The target is a lysozyme inhibitor LprI family protein from Paraburkholderia, possibly a single domain of it, and the binder is an 80-residue minibinder. All structures and binding effects described here are computed, not measured.

Target sequence: MLLMLGSFTPSRVNAQSIYSERFDYKLYRSSAAYFLGKSTAWIDELCKAQHNASQEDMDQCAHREFEDADDKLNKELRLFSEKAARNDKSLKADNYPLAWPYFKNSQDAWVQYRDNYCYGETYGLGQASMRYIVFWGCMERITKSRLQELKAPDAG

Starting design: MSKEAKKELKKLSKQIERLVNYAAQLIDKIEALEDELDDNPGNDFIKDDIKRYKRLLFLAKREIDDLKEEMIEIIEEAEQ

Structure prediction before any mutation:
């Protein structure tokens, strides 16, 4: 466990390994840790302009975009779960099936779907220096789609 | 040319093929999204997806060019 937390932080130790090996994104530190000491305005300009961005800067810009989408989704899921819990009290009083267990199971399955799809899209590129931008971009896209699905009945 | 150089050139060629196929997929996705945007000109989700895919397409083309230069270097070194 400790070796994985330390040895897979982006570094110069094994550049070929980080572009070809399996990885677990849940062991990676936040983009905030990478950009420690930089203002939001500085980070926004770096990620927008990109011509002065290193490869790792671009990876972390994409990571940051996913983190923002994930934060918004988690907030929306909390509101959704609170509404479902209130409705389930009424369903239980009428001896009807509860809804929340199925919504929770569906969300857990969706997380597995998203993670596996994005790993597959990433690994299918082989040894590519852009692999982490692809991974985080995939994660952000699918997470935003889920958020849209939860927020707007007519968004599709 | 050495066996090692031939093996590396084949590896690089396969990697270029993967990136070219990926770039072709990105082009198709961008075109489909641009058509969808014409029907939904205010949809920010479509706009965000187009920007994301165009960024990836730029990076894929750059990496293809880098790999081609690497192949040229191997060929030139083997001709000595």
């Amino acid at each position: 466990m400790l070796l994985m937390l330390g040895s897979f932080t982006p570094s110069r130790v094994n550049a070929q390994s980080i572009y070809s090996e399996r990885f677990d994104y849940k062991l990676y530190r936040s983009s905030a840790a990478y950009f420690l000491g930089k203002s939001t305005a500085w980070i926004d300009e770096l990620c927008k302009a990109q011509h002065n961005a290193s490869q790792e800067d671009m990876d972390q810009c994409a990571h940051r975009e996913f983190e923002d989408a994930d934060d918004k989704l988690n907030k929306e899921l909390r509101l959704f779960s609170e509404k479902a819990a209130r409705n389930d009290k009424s369903l239980k009083a009428d001896n009807y099936p509860l809804a929340w267990p199925y919504f929770k199971n569906s969300q857990d399955a969706w997380v597995q779907y998203r993670d596996n799809y994005c790993y597959g899209e990433t690994y299918g590129l082989g040894q590519a220096s852009m692999r982490y931008i692809v991974f985080w971009g995939c994660m952000e896209r699918i997470t935003k789609s889920r958020l849209q699905e939860l927020k707007a009945p007519d968004a599709g | 040319m050495s066996k090692e150089a031939k093996k590396e050139l084949k590896k690089l060629s396969k990697q270029i093929e993967r990136l070219v196929n990926y770039a072709a997929q990105l082009i198709d996705k961008i075109e489909a999204l641009e058509d969808e945007l014409d029907d939904n000109p205010g949809n920010d989700f479509i706009k965000d997806d187009i920007k994301r895919y165009k960024r990836l397409l730029f990076l894929a083309k750059r990496e293809i060019d880098d790999l081609k230069e690497e192949m040229i270097e191997i060929i030139e070194e083997a001709e000595q």

The binder lays two helices against the target. From helix 1, Gln15 hydrogen bonds to the backbone of the target's Leu125 and Gln127, while Tyr22 rests on Leu125 and Val134. From helix 2, Leu56, Leu59 and Ala60 cover a hydrophobic patch formed by the target's Met58, Met130, Ile133 and Val134, and Glu63 hydrogen bonds to Ser129 and Met130. Earlier in that helix, Asp48, Arg52 and Tyr53 face the target's charged Glu140, Arg141 and Lys144.

Each step edits the baseline, the best design so far. Edited positions always belong to the binder.

## Step 1: both helices

The edits are K29L, R52Y, A60I and E63K. Lys29 grazes the target's Glu121, Arg52 pairs with Glu140, Ala60 sits against Met130, and Glu63 hydrogen bonds to Ser129 and Met130. Predicted affinity decreases sharply, and the variant has no reliable placement on the target. Lysine cannot accept glutamate's hydrogen bonds, and isoleucine may crowd Met130, but neither edit is tested alone.

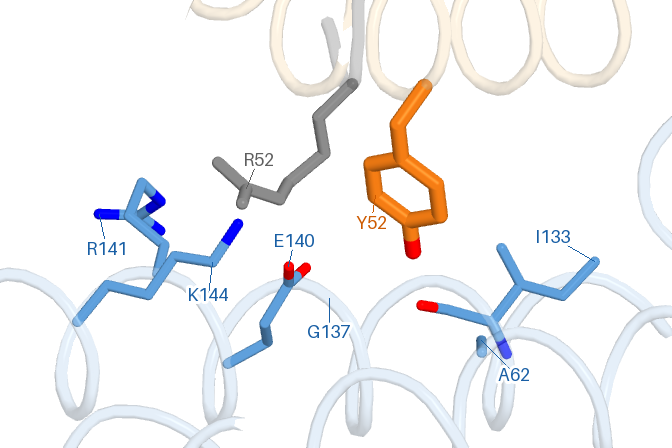
R52Y near Gly137, Glu140 and Arg141, with the old side chain gray, the new one orange and target residues blue. Each close-up shows one of several predicted models, with close polar atoms joined by dashes; the text counts only contacts that most of the models share.

## Step 2: position 52

R52Y now comes alone. Besides its salt bridge, Arg52 lies against the target's Gly137 and Arg141, close to the positive charges of Arg141 and Lys144. Predicted affinity is essentially unchanged, so the baseline stays. Tyr52 keeps that packing and binder Asp49 pairs with Arg141, while the Glu140 bridge and contacts with Val134 disappear. Relief from repulsion may offset these losses.

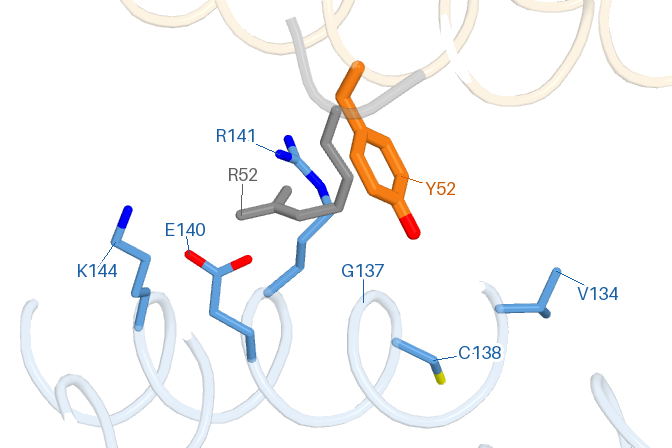
R52Y with the target's Gly137, Glu140, Arg141 and Lys144.

## Step 3: helix 1 and position 45

I16V, V20E and A24D change residues with no lasting target contact, and F45V shrinks a ring resting on the target's Gln148. The variant is predicted to bind about as well, and is not kept. Val45 only brushes Gln148 and the others stay clear, suggesting that this peripheral contact adds little.

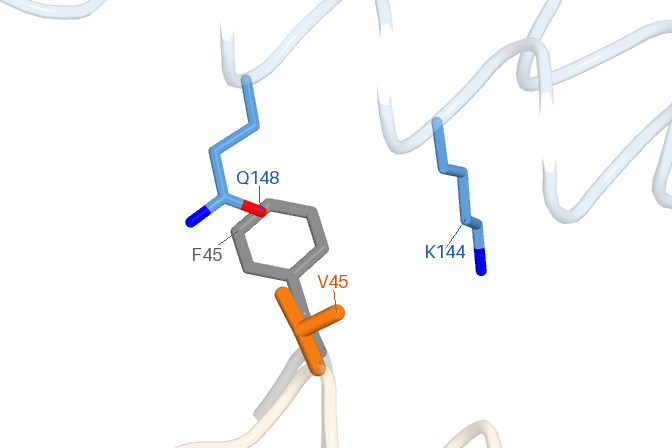
F45V beside the target's Lys144 and Gln148.

## Step 4: position 62

R62H replaces an arginine that just reaches the target's Met58. Predicted affinity holds about level, and the baseline stands. His62 makes no persistent contact, so the arginine's light touch seems dispensable.

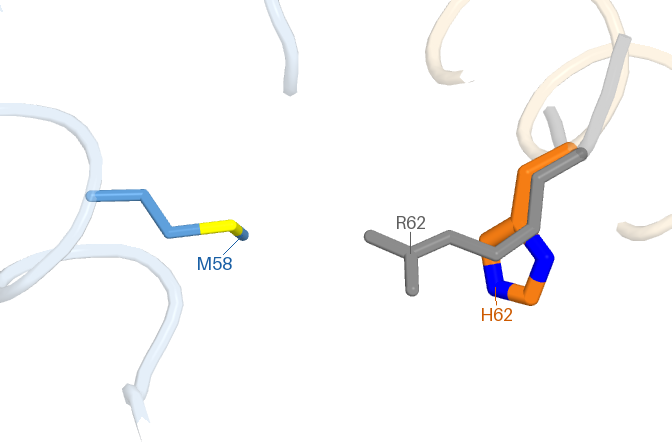
R62H beside the target's Met58.

## Step 5: position 15

Q15N shortens the glutamine that hydrogen bonds to the backbone of the target's Leu125 and Gln127. The design is predicted to bind worse. Asn15 loses those bonds and merely grazes Gln127. The amide is the same, but with one methylene fewer it probably cannot reach the loop.

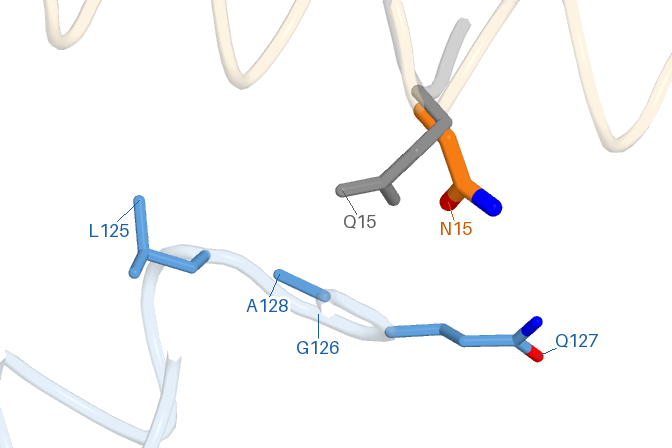
Q15N at the target loop from Leu125 to Ala128.

## Step 6: position 18

R18Q alters an arginine that skims the target's Gly124, Leu125 and Gly126. Predicted affinity decreases, and no dependable binding position emerges. Arginine's faint contacts do not explain the drop, though a shorter polar side chain may cover Leu125 less well.

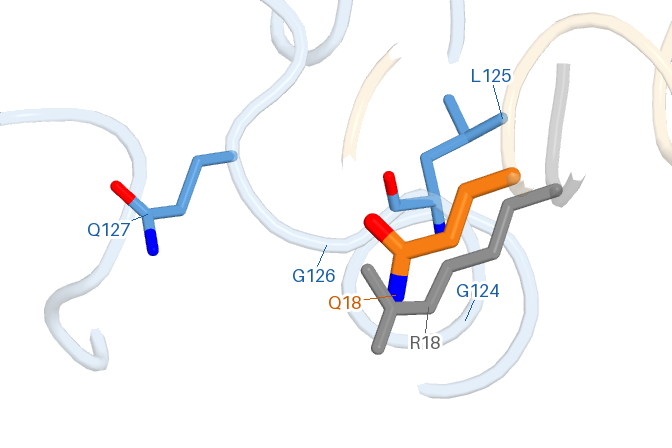
R18Q near the target's Gly124, Leu125 and Gly126.

## Step 7: positions 55 and 67

R55F and L67Y introduce aromatic rings on helix 2. Arg55 lightly touches the target's Gln50, and Leu67 has no regular partner. Predicted affinity increases, and both edits enter the baseline.

The binder shifts, bringing Phe55 against the target's Gln50, His51 and Met58, while Tyr67 brushes Gln127 to Ser129. Binder Phe58 also meets His51, and Phe45 and Arg52 lose packing. A flat ring plausibly covers this edge of the hydrophobic patch better than a flexible, charged chain, though the two edits cannot be credited separately.

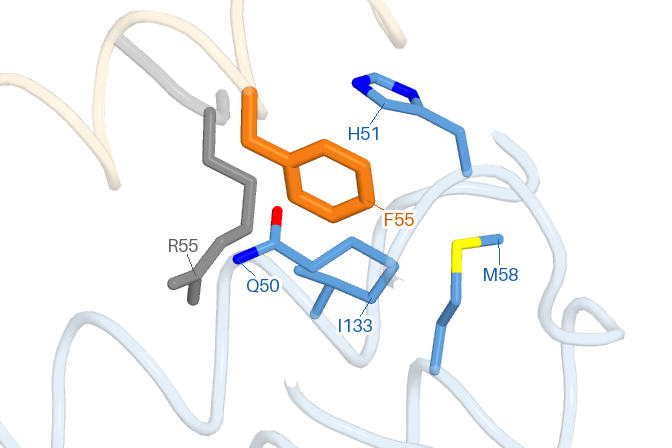
R55F among the target's Gln50, His51, Met58 and Ile133.

## Step 8: position 18

R18I places a branched hydrocarbon where arginine skims the target's Gly124 to Gly126. The design is predicted to bind better and becomes the baseline. Ile18 nestles against Leu125. Binder Leu19 now meets Ala128 and Lys29 pairs with Glu121, although Phe55 leaves Met58. Since glutamine fared poorly here, the gain likely comes from nonpolar packing rather than simply from removing a charge.

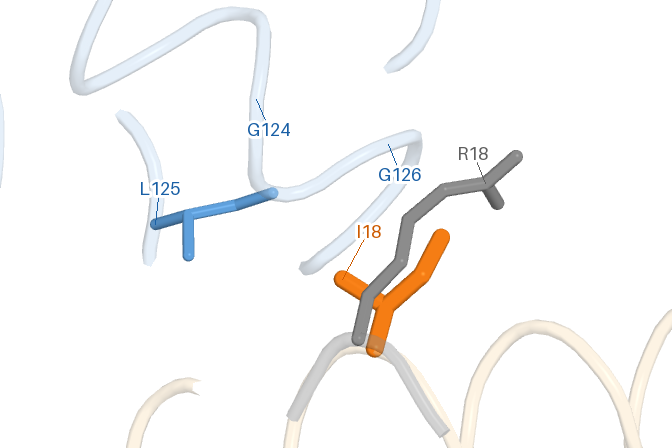
R18I at the target's Gly124, Leu125 and Gly126.

## Step 9: the periphery

This step combines K11W, K29R, R62N and I74S. Lys11 has no stable contact, Lys29 pairs with the target's Glu121, Arg62 grazes His51 and Met58, and Ile74 leans on Arg12. Predicted affinity falls, and the edits are dropped.

Trp11 reaches Gln127, but binder Gln15 loses its bond to Leu125. Arg29 keeps the salt bridge while approaching the like charge of Arg141, and Asn62 and Ser74 lose contact. These costs may together outweigh the new packing.

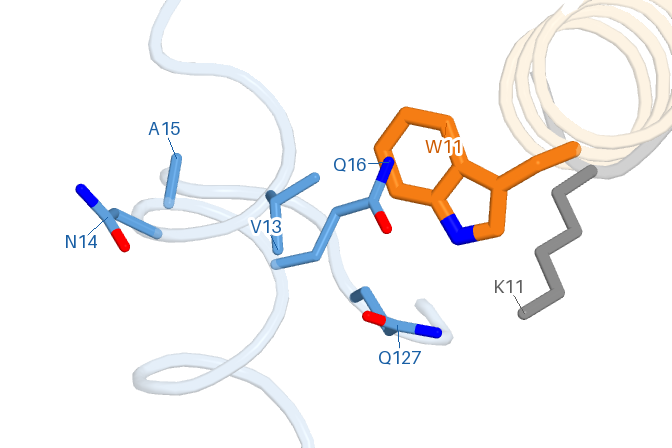
K11W near the target's Gln127 and Val13 to Gln16.

## Step 10: both helices

The edits are I16T, Q25M, F45V and R52Y. Ile16 and Gln25 make no sustained target contact, Phe45 rests on Gln148, and Arg52 bridges to Glu140 beside Arg141 and Lys144. Predicted affinity increases, and all four are carried forward.

Tyr52 lies on Gly137 and Arg141, and binder Asp49 forms a salt bridge with Arg141, while Lys29 and Tyr53 lose their polar links. The other edited residues stay off the target. A neutral ring should suit this largely positive surface, but R52Y alone made no difference earlier, so the gain may depend on its companions or the newer baseline.

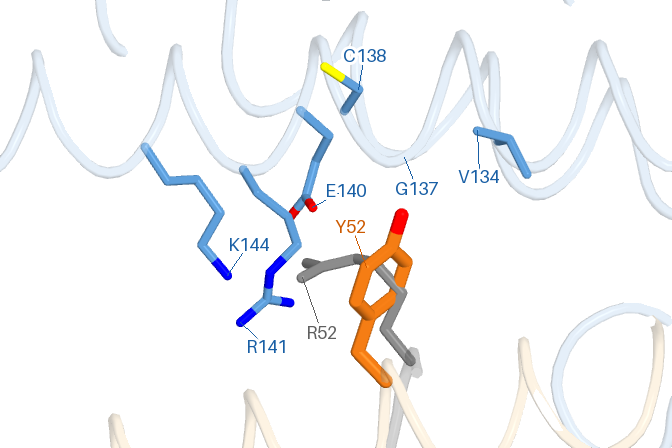
R52Y with the target's Gly137, Glu140, Arg141 and Lys144.

## Step 11: position 18 and outlying sites

E8G, I18M, R62D and E77P come together. Neither glutamate engages the target, Ile18 packs against its Leu125, and Arg62 brushes Met58. The variant is predicted to bind worse. Met18 only skims Leu125 and Gly126, and the other new residues make no lasting contact. Flexible methionine may fit less snugly than isoleucine, and glycine and proline may also weaken the helices.

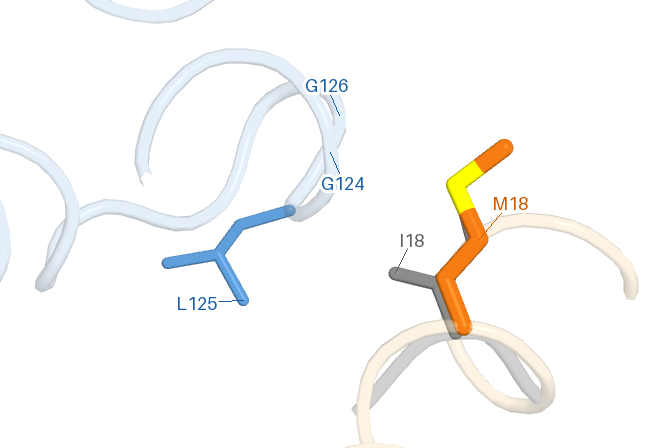
I18M beside the target's Gly124, Leu125 and Gly126.

## Step 12: along helix 2

The edits are D49E, F55W, R62G and Y67N. Asp49 pairs with the target's Arg141, Phe55 rests on Gln50, and Arg62 and Tyr67 lightly touch Met58 and the Gln127 loop, respectively. Predicted affinity decreases. Trp55 hydrogen bonds to Gln50 and reaches Ile133, but the binder shifts and the other three positions lose contact. The lost salt bridge and a helix loosened by glycine are both possible causes.

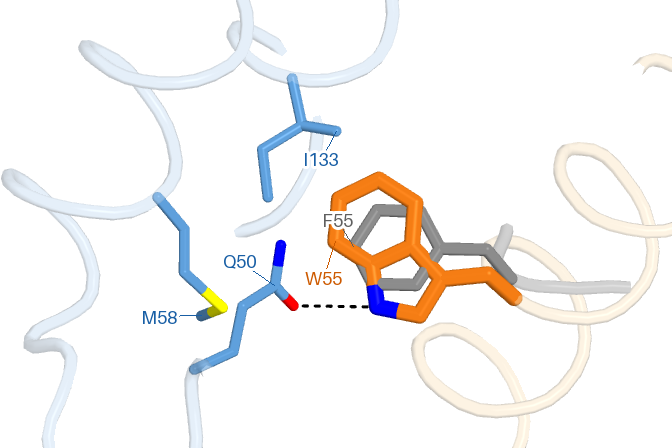
F55W among the target's Gln50, Met58 and Ile133.

## Step 13: arginines and neighbors

I18R and Y52R restore the starting arginines, alongside D48E and F55W. Ile18 contacts the target's Leu125, Tyr52 covers Gly137 and Arg141, Phe55 meets Gln50, and Asp48 has no steady partner. Binding is predicted to be worse.

Arg18 only skims the loop, and Glu48 stays free. Arg52 regains Glu140 but sits near Lys144, and the bridge from Asp49 to Arg141 breaks. Trp55 again bonds to Gln50, while binder Leu56 leaves Met130. Undoing the favorable R18I probably contributes, so tryptophan's own effect remains uncertain.

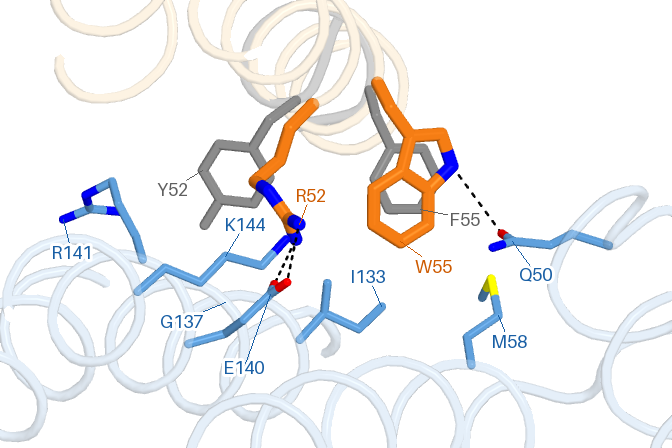
Y52R and F55W with the target's Gln50, Ile133, Glu140, Arg141 and Lys144.

## Step 14: mainly helix 2

This step makes E4A, Y52A, R62P and E63D. Glu4 is clear of the target, Tyr52 covers Gly137 and Arg141, Arg62 grazes Met58, and Glu63 bonds to Ser129 and Met130. Predicted affinity decreases steeply.

The binder moves. Asp63 holds Ser129 and pairs with the target's Arg12, but loses the Met130 backbone bond. Ala52 makes no contact, and the Asp49 salt bridge disappears. Histidine was tolerated at 62, but proline may distort the helix right beside the interface's center.

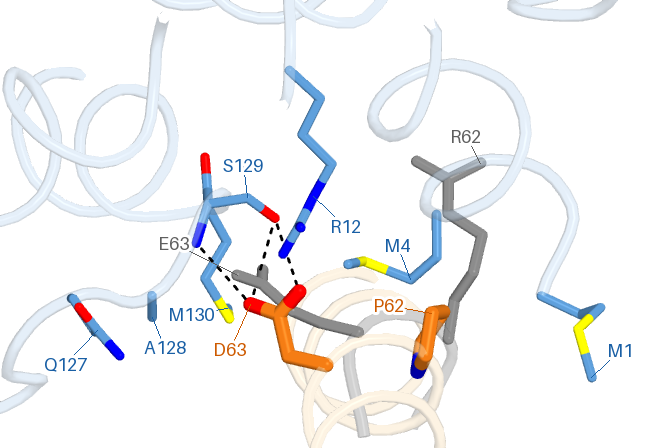
E63D and R62P near the target's Arg12, Ser129 and Met130.

## Step 15: the middle of helix 2

L56E and A60W change residues packed against the target's Met130, while D66N and E69K change residues without regular contacts. The design is predicted to bind far worse, and its position on the target cannot be trusted. A charge on the hydrophobic patch and a bulky ring in alanine's small space are both plausible causes.

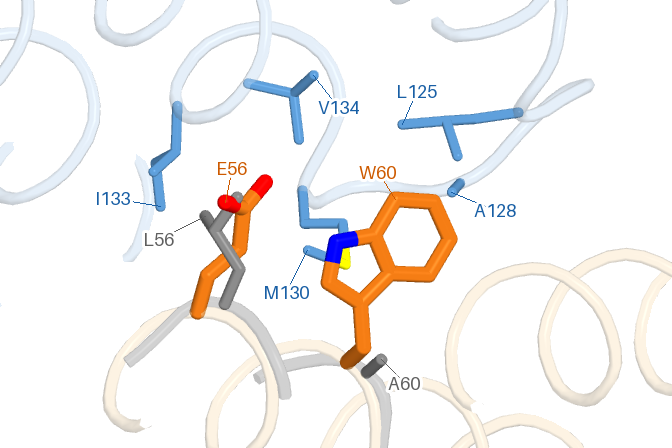
L56E and A60W, overlaid on the baseline's pose, near the target's Met130, Ile133 and Val134.

## Step 16: position 66

D66N alone neutralizes an aspartate with no lasting target contact. Predicted affinity hardly moves, and the baseline stays. Asn66 is equally uninvolved, which suggests that the previous step's loss came from its other edits.

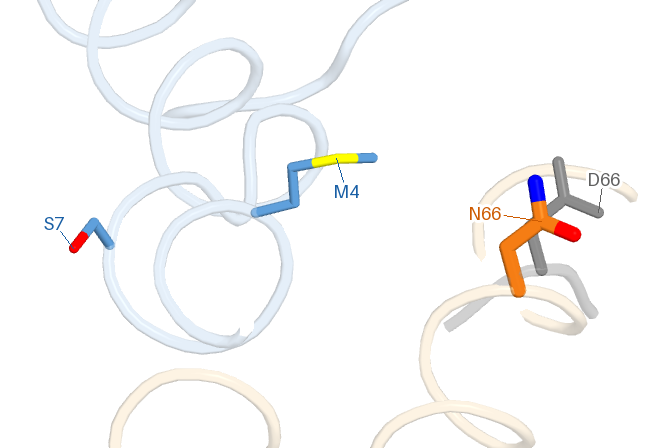
D66N with the target's Met4 and Ser7.

## Step 17: positions 15, 59, 69 and 70

The edits are Q15K, L59V, E69V and E70D. Gln15 bonds to the backbone of the target's Leu125 and Gln127, Leu59 spans Met58, Met130 and Ile133, and neither glutamate engages the target. Predicted affinity decreases. Lys15 rests on Gln127 without the hydrogen bonds, Val59 no longer reaches Met58, and positions 69 and 70 remain free. As with asparagine, lysine probably cannot reproduce glutamine's fit, though the smaller valine may share the blame.

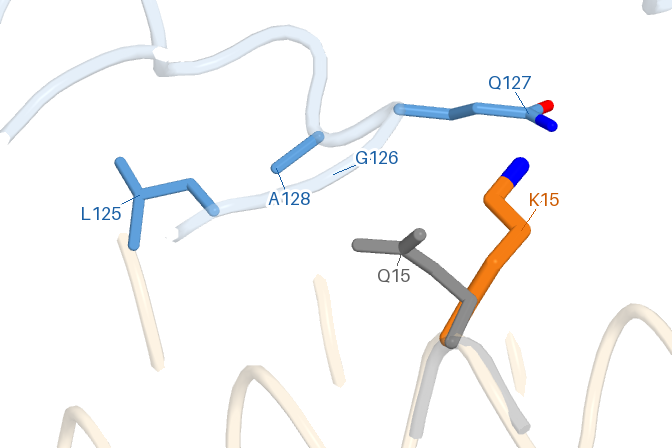
Q15K at the target loop from Leu125 to Ala128.

## What the target wants

The best design is the baseline from step 10, carrying I16T, R18I, Q25M, F45V, R52Y, R55F and L67Y. It is predicted to bind far better than the start, with a confidently modelled interface.

Final design: MSKEAKKELKKLSKQTEILVNYAAMLIDKIEALEDELDDNPGNDVIKDDIKYYKFLLFLAKREIDDYKEEMIEIIEEAEQ

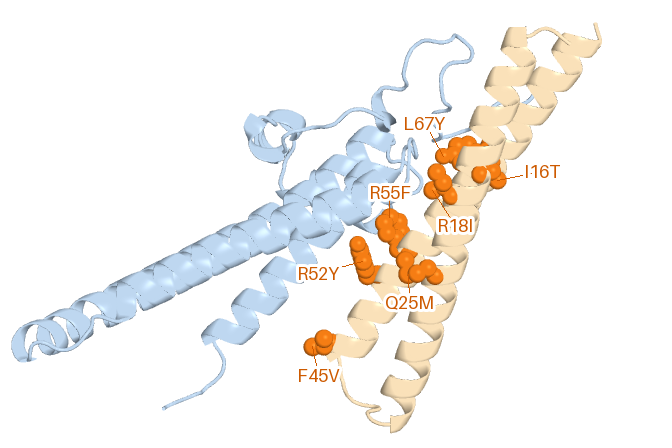
The final complex, with the target pale blue, the binder pale orange and side chains changed from the start as orange spheres.

The predictions favor a hydrophobic center held by well-placed hydrogen bonds. Binder Leu56, Leu59 and a small Ala60 cover the target's Met130 and its neighbors, while Ile18, Leu19 and Tyr22 pack along Leu125, Ala128 and Met130. Gln15 and Glu63 have the length and chemistry to bond to the backbone from Leu125 to Met130. Single edits support glutamine at 15 and isoleucine at 18 most directly.

At the edges, the predictions favor Phe55 against the target's Gln50, and Tyr52 with Asp49 against Arg141, although these gains came with other edits. They disfavor a shorter amide at 15 and polar side chains at 18. On evidence from combined edits, they also argue against charge at 56, bulk at 60, lysine or aspartate at 63, and proline or glycine within the helices.